Mutations at the interface of a nanobody designed against bacterial thioredoxin

Target, bacterial thioredoxin: MSTVELTKENFDQVVSQNDFVLIDFWASWCGPCRQFAPVYEGASERHQDLVFAKVDTEAQPELAAAFEIRSIPTLMIVRENVAVFSQPGALPEPALEDVIGQARGLDMDEVRKSIEDAQ

Starting binder, a 118-residue nanobody (VHH): QVQLVESGGGLVRPGGSLRLSCAASGSTSGIIIMGWYRQAPGKQRELVARIGLFGTADYADSVKGRFTISRDNAKNAVYLQMNSLKPEDTAVYYCNAEQLRLPGSNYWGQGTQVTVSS

Structure prediction before any mutation:
Amino acid sequence: MSTVELTKENFDQVVSQNDFVLIDFWASWCGPCRQFAPVYEGASERHQDLVFAKVDTEAQPELAAAFEIRSIPTLMIVRENVAVFSQPGALPEPALEDVIGQARGLDMDEVRKSIEDAQ
Amino acid sequence: QVQLVESGGGLVRPGGSLRLSCAASGSTSGIIIMGWYRQAPGKQRELVARIGLFGTADYADSVKGRFTISRDNAKNAVYLQMNSLKPEDTAVYYCNAEQLRLPGSNYWGQGTQVTVSS
Repeated sequence: MSTVELTKENFDQVVSQNDFVLIDFWASWCGPCRQFAPVYEGASERHQDLVFAKVDTEAQPELAAAFEIRSIPTLMIVRENVAVFSQPGALPEPALEDVIGQARGLDMDEVRKSIEDAQ
Repeated sequence: QVQLVESGGGLVRPGGSLRLSCAASGSTSGIIIMGWYRQAPGKQRELVARIGLFGTADYADSVKGRFTISRDNAKNAVYLQMNSLKPEDTAVYYCNAEQLRLPGSNYWGQGTQVTVSS
């Protein structure tokens, strides 16, 4: 199993120590979350250089609240402490692979510059 | 947009203490790191202390054991308790916040002056 459970106890360490983190916000009662889980786990096995984290929103309400998660599943992709993708909804495998590929292709200096210019 | 407002700076004698406060307002969801930086005249801005969303703190070597950073997520506030102050601690102290949201950003306060002098 290549996914990491993200909790209030390890959140600070996981995000500070890794430059490319995906986060799946989910709950056991959520049907679409259960459909997304094998897609996410499969991606974690194909992309072992990336951190695939999961937040159980029932077990970690402080984390869910901190990011104002209003719909599950929600996938967030974080590169170098910058959120580069955040959208609700389960993705099929081809869409997830496409999003990962686009995130890998980002020039983070240009991304940070664009954010600064918009401020 | 996030706005950061520092308070608590001032003049203090060597060996004294000050407590800095910084309150975040606006769209504060996703602030994962808050911290304090300082800039003395003629010097570059340097990290003093930073604290993660759940309390993991990191300090510059020059302030370890003397300064303590803490965070109140309910108030979106960060604090710096500065003890055993030295003239070398004289600087403008800036609050900083790193936000993990679309669009993510790094925010700075206007700064608060700390002067340690006889």

The site spans helices and strands of the target. In the starting model, the binder's CDR1 loop lies against target Phe11 and Ala66 to Glu68. CDR2 hydrogen-bonds to target Asp12 and covers the neighbouring helical surface, while CDR3 meets the target's Met76 to Ser86 stretch and reaches its Gln119. Numbering is sequential along each chain and follows no antibody scheme. Every structure and binding outcome here comes from computation, not from experiment. Each round mutates the running best, which at first is the starting binder.

Round 1 tests p.Phe54Trp, and predicted affinity is lower. In CDR2, binder Phe54 rests against target Lys8, Phe11 and Leu63, and its backbone hydrogen-bonds to target Asp12. The tryptophan variant cannot be placed confidently on the target. Although it remains aromatic, the larger indole may fit this patch poorly.

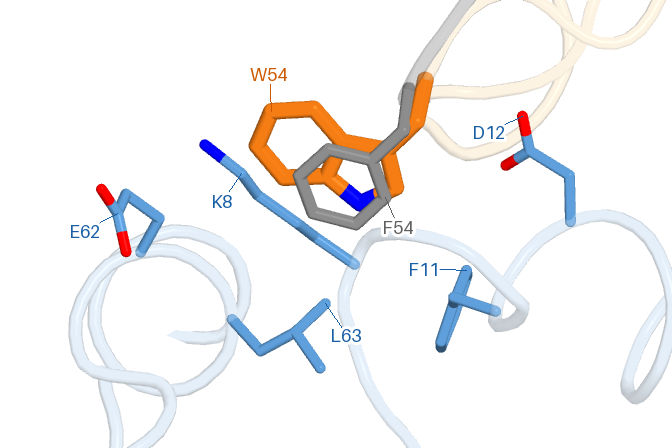
Binder p.Phe54Trp is shown with the old side chain in gray, the new one in orange, and target Lys8, Phe11, Asp12, Glu62 and Leu63 in blue. In every panel, a dashed line is a polar contact in that particular model; the text counts only contacts that most of the models share.

In round 2, p.Ile32Leu + p.Tyr107Thr is predicted to diminish binding. Binder Ile32 in CDR1 contacts the rings of target Phe11 and Phe67, whereas binder Tyr107 in CDR3 only grazes target Gln119. The variant has no reliable modelled arrangement. A change in branching against the two rings is a plausible cause, but the mutations are not tested separately.

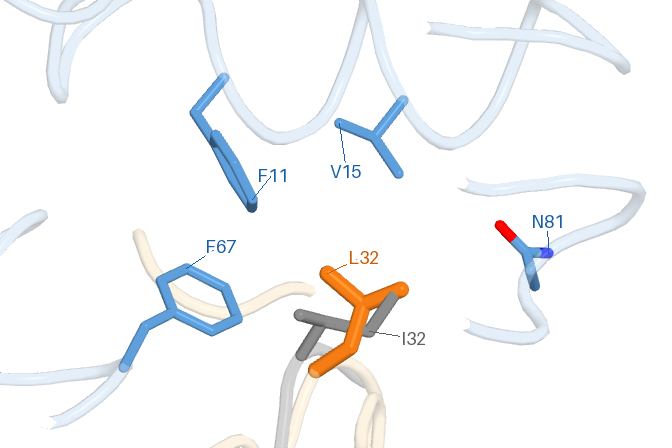
Binder p.Ile32Leu is shown with target Phe11, Val15, Phe67 and Asn81.

Round 3 introduces p.Gly30His, which lowers predicted affinity. Binder Gly30 in CDR1 forms a backbone-to-backbone hydrogen bond with target Ala66. With histidine, the binder's position becomes uncertain. Such a close main-chain approach may depend on the small size or flexibility of glycine.

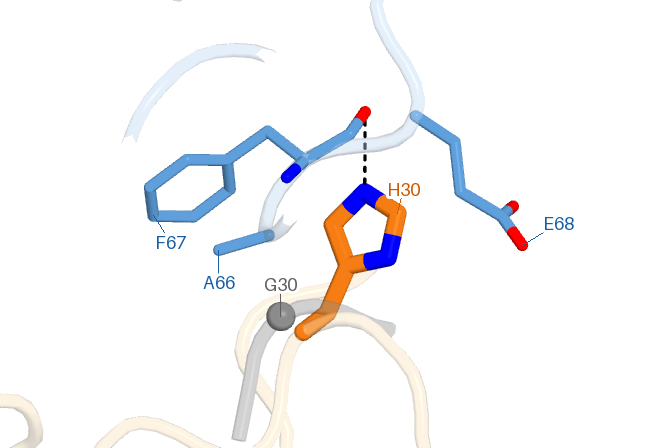
Binder p.Gly30His appears beside target Ala66, Phe67 and Glu68.

With p.Ile33Asp + p.Gly52Lys in round 4, predicted affinity is lower. Binder Ile33 in CDR1 and Gly52 in CDR2 make only marginal contact with target Asn81 and Asp12, respectively. Lysine could in principle pair with that aspartate, but no dependable complex emerges. Partly burying new charges may be costly, though either mutation could be responsible.

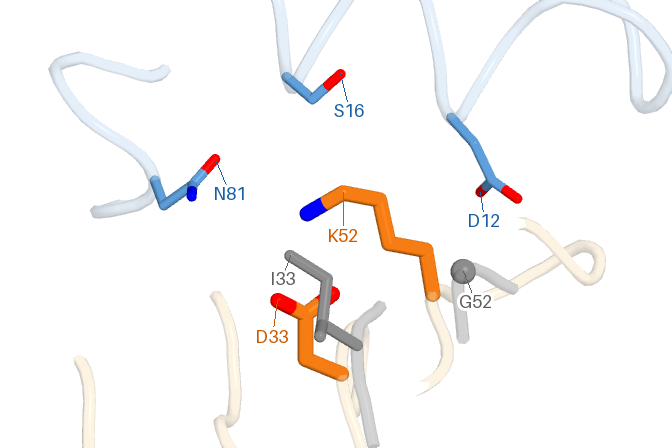
Binder p.Ile33Asp + p.Gly52Lys is shown with target Asp12, Ser16 and Asn81.

Round 5 tests p.Phe54Leu, which is predicted to diminish binding. Leucine keeps the position hydrophobic but removes the ring that lies against target Lys8, Phe11 and Leu63, and the binding mode is left unresolved. Since tryptophan also fares worse, the patch appears to suit the particular size and shape of phenylalanine.

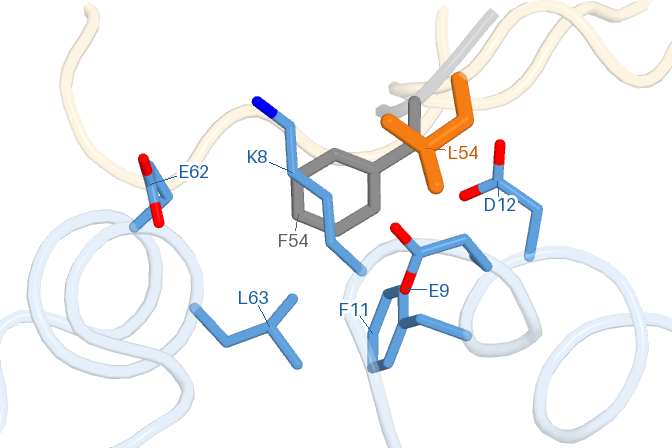
Binder p.Phe54Leu is drawn with target Lys8, Phe11, Asp12, Glu62 and Leu63.

In round 6, p.Leu102Gln leaves predicted affinity about the same. Binder Leu102 in CDR3 lies along the target strand from Ala83 to Ser86. Glutamine retains the contact with target Phe85 and hydrogen-bonds to the backbone of target Ser86, which may offset the packing it gives up. The mutation is not carried forward.

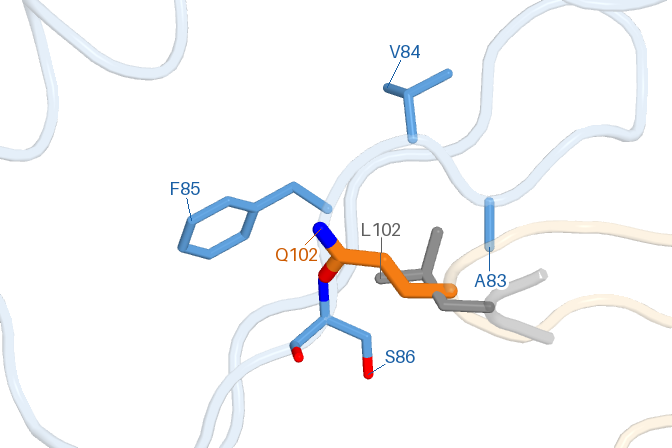
Binder p.Leu102Gln is shown with target Ala83, Val84, Phe85 and Ser86.

Round 7 makes p.Gln99Ser, and predicted affinity is lower. Binder Gln99 in CDR3 has no consistent contact with the target, yet the serine variant cannot be positioned reliably. The contacts do not explain this result.

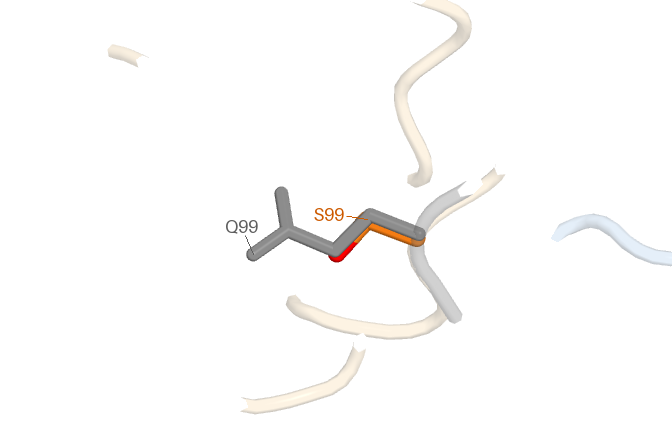
Binder p.Gln99Ser is shown with no target residue near enough to be drawn.

In round 8, p.Leu53Ser is predicted to diminish binding. Binder Leu53 in CDR2 sits against target Phe11 and hydrogen-bonds through its backbone to target Asp12. The serine variant yields no well-defined complex. Serine could still offer the backbone bond, so loss of the hydrophobic side chain is the likelier cause.

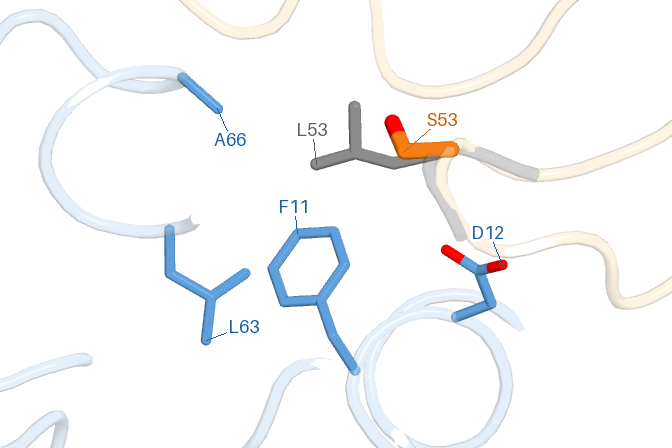
Binder p.Leu53Ser appears with target Phe11, Asp12, Leu63 and Ala66.

Round 9 introduces p.Gly104Val, giving lower predicted affinity. Binder Gly104 in CDR3 just brushes target Ile115, and with valine the docking geometry is uncertain. A branched side chain might crowd the site or restrict a loop conformation available to glycine.

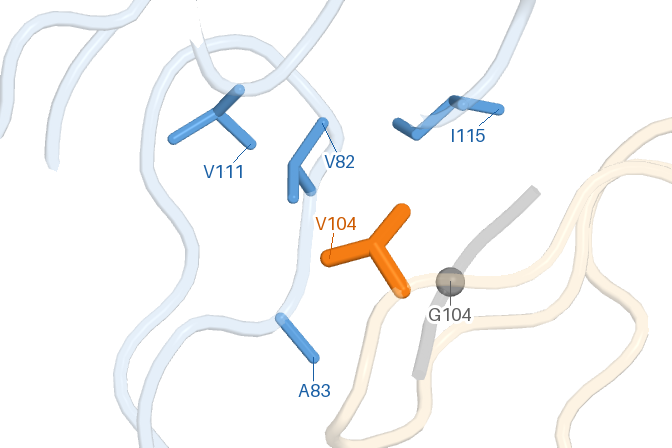
Binder p.Gly104Val is shown with target Val82, Ala83, Val111 and Ile115.

For p.Ser29Phe + p.Leu53Ile in round 10, predicted affinity is lower. Binder Ser29 in CDR1 contacts target Glu68, and binder Leu53 contacts target Phe11. The variant has no trustworthy placement. A bulky ring beside the glutamate or altered branching in CDR2 could each be at fault. The starting binder remains the running best.

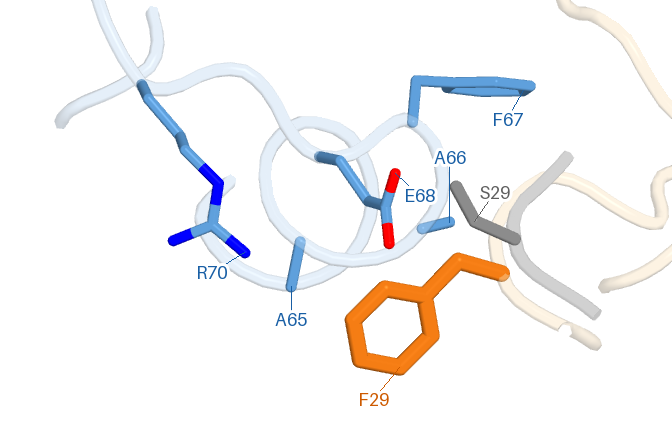
Binder p.Ser29Phe is drawn with target Ala65, Ala66, Phe67, Glu68 and Arg70.

For p.Ser29Ala + p.Leu100Met in round 11, predicted affinity is higher. Binder Ala29 keeps the contact with target Glu68. In CDR3, binder Leu100 touches target Phe67, Met76, Val78, Val82 and Ala83, whereas Met100 touches target Phe67, Val78 and Asn81. Elsewhere, binder Phe54 gains contact with target Glu62. Flexible, unbranched methionine may settle more easily into this largely hydrophobic patch, but neither mutation can be credited alone. Both enter the running best.

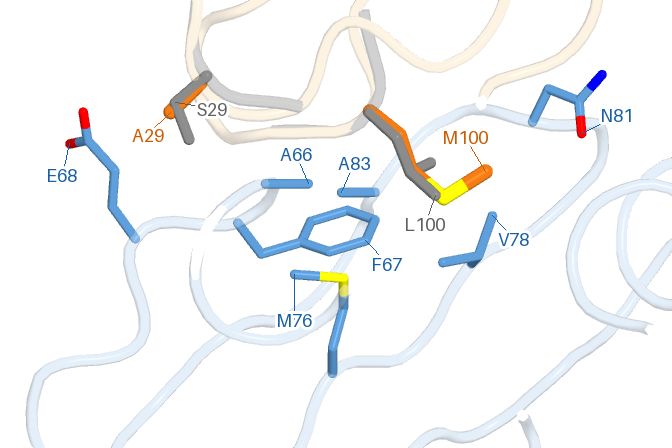
Binder p.Ser29Ala + p.Leu100Met is shown with target Phe67, Glu68, Met76, Val78, Asn81 and Ala83.

Round 12 tests p.Gly52Phe, which is predicted to boost binding. Where binder Gly52 scarcely reaches target Asp12, phenylalanine lies against target Asp12, Val15 and Ser16. The ring probably fills unused space along the helix and covers the nonpolar valine. The mutation is carried forward.

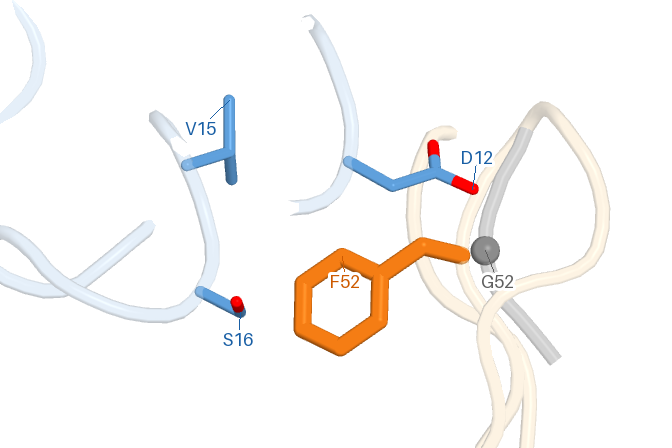
Binder p.Gly52Phe appears beside target Asp12, Val15 and Ser16.

In round 13, p.Ser105Tyr makes predicted affinity much higher. Binder Ser105 in CDR3 hydrogen-bonds to target Gln119 in the starting model, but in the running best it only skims target Ile115. Tyrosine contacts target Ile115, Ala118 and Gln119, while binder Leu102 loses contact with target Ser86. The broad ring seems to cover a part of the target's C-terminal helix that serine is too small to engage. Tyr105 joins the running best.

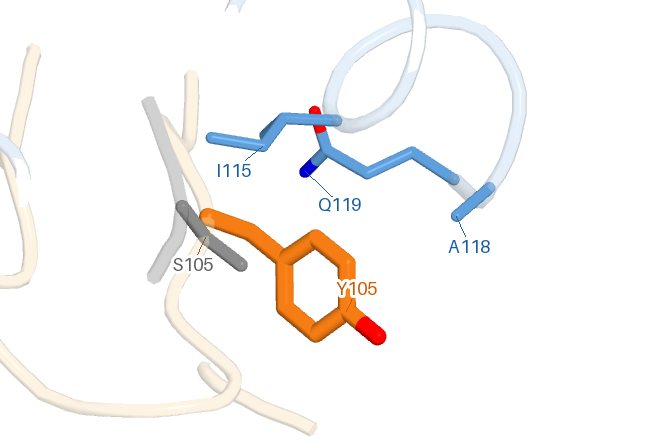
Binder p.Ser105Tyr is shown with target Ile115, Ala118 and Gln119.

Round 14 makes p.Phe52Asn, and predicted affinity is much lower. A small polar amide replaces the binder ring that covers target Asp12, Val15 and Ser16, and the complex can no longer be modelled with confidence. This supports the inference that position 52 contributes through a large nonpolar surface. Phe52 stays.

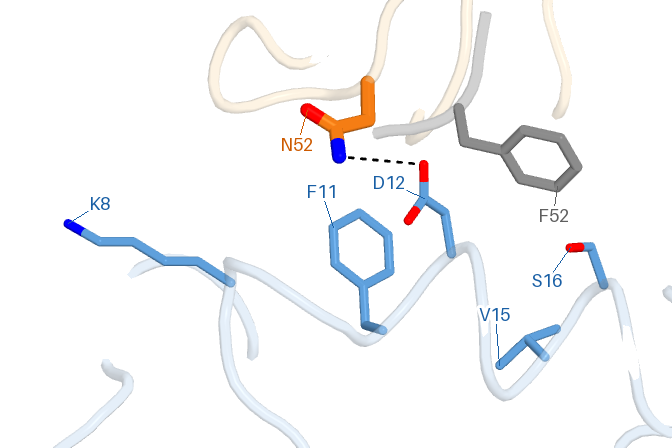
Binder p.Phe52Asn is drawn with target Lys8, Phe11, Asp12, Val15 and Ser16.

In round 15, p.Met100Phe is predicted to diminish binding sharply. Phenylalanine keeps the contacts of methionine with target Phe67, Val78 and Asn81 and adds target Val15, and binder Arg101 gains a salt bridge with target Glu68. However, binder Leu102 loses target Phe85, and binder Tyr105 loses target Ala118 and Gln119. The rigid ring may shift CDR3, so that local gains cost more valuable packing further along the loop. Met100 stays.

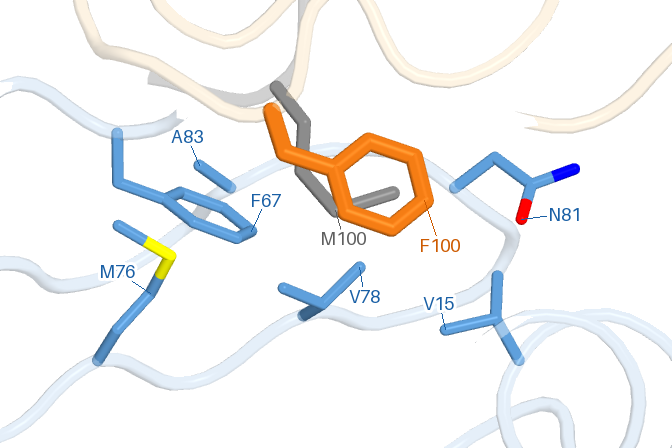
Binder p.Met100Phe is shown with target Val15, Phe67, Met76, Val78, Asn81 and Ala83.

Round 16 restores two starting residues with p.Phe52Gly + p.Met100Leu, and predicted affinity is much lower. Binder Gly52 gives up target Val15 and Ser16 and keeps only a faint contact with target Asp12. Binder Leu100 retains target Phe67, Val78 and Asn81 and adds Val82 and Ala83. Meanwhile, binder Ile33 loses its packing against target Asn81, and binder Tyr105 loses target Ala118. Round 12 suggests that removing the ring accounts for part of the drop, but the share due to leucine is unknown. Neither mutation is kept.

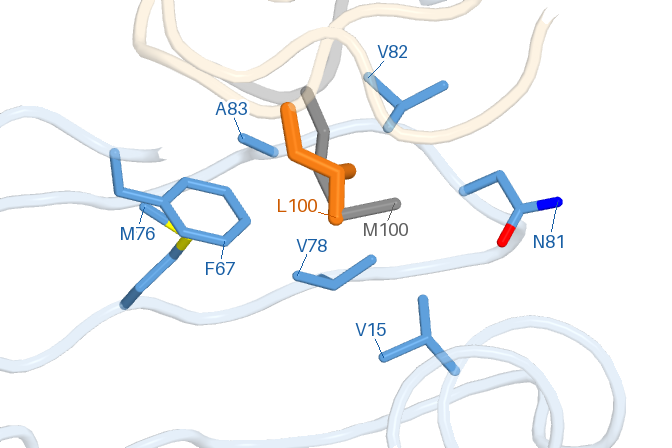
Binder p.Met100Leu appears with target Phe67, Met76, Val78, Asn81, Val82 and Ala83.

Round 17 applies p.Phe54Leu to the current running best, and it is predicted to diminish binding greatly. Binder Phe54 here contacts target Lys8, Phe11, Glu62 and Leu63, with its backbone bonded to target Asp12. As in round 5, leucine leaves no convincing bound arrangement, suggesting that gains elsewhere do not make this ring dispensable. Phe54 stays.

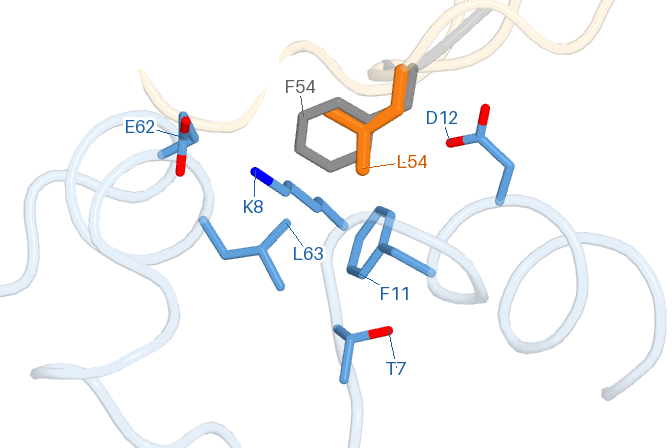
Binder p.Phe54Leu is shown with target Thr7, Lys8, Phe11, Asp12, Glu62 and Leu63.

The best design overall is that of round 13, which carries p.Ser29Ala + p.Gly52Phe + p.Leu100Met + p.Ser105Tyr. Its predicted affinity is much higher than that of the starting binder, and its interface is modelled with confidence.

Final binder: QVQLVESGGGLVRPGGSLRLSCAASGSTAGIIIMGWYRQAPGKQRELVARIFLFGTADYADSVKGRFTISRDNAKNAVYLQMNSLKPEDTAVYYCNAEQMRLPGYNYWGQGTQVTVSS

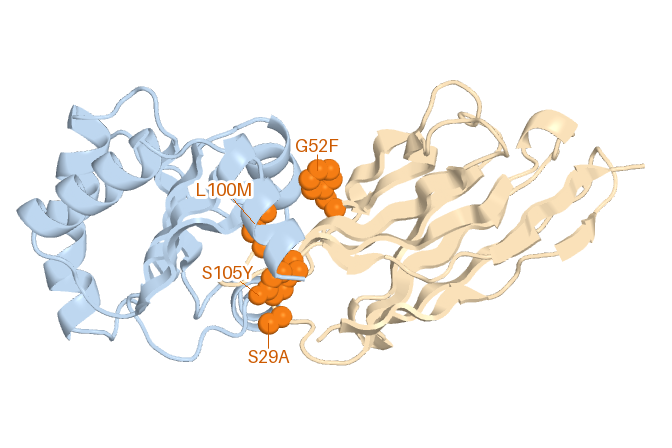
The whole final complex is shown with the target in pale blue, the binder in pale orange and the side chains that differ from the start as orange spheres.

Against this target, the predictions favor a CDR2 that combines backbone hydrogen bonds with hydrophobic cover. The backbones of binder residues 53 to 56 all bond to target Asp12, and binder Thr56 adds bonds to target Asp12 and Gln13. Around this anchor, the preferred binder side chains are phenylalanine at 52 against target Val15 and Ser16, leucine at 53 against target Phe11 and Ala66, and phenylalanine at 54 against target Phe11 and Leu63.

In CDR3, the predictions favor tyrosine at binder position 105, against the target's C-terminal helix. The best design has a flexible hydrophobic methionine at 100, against target Phe67 and Val78, although its benefit is seen only together with binder Ala29. Binder position 102, over target Phe85, accepts leucine or glutamine in the starting background. In CDR1, the favored design has small residues at 29 and 30 and keeps isoleucine at 32 and 33.

The predictions argue against small polar residues at binder positions 52 and 53, leucine or tryptophan at 54, serine at 99, phenylalanine at 100, and the bulkier residues tried in place of Gly30 and Gly104. The charges tried at 33 and 52 are disfavored as a pair. Overall, they favor added aromatic surface where it appears to fill open space and leaves the rest of the interface largely in place.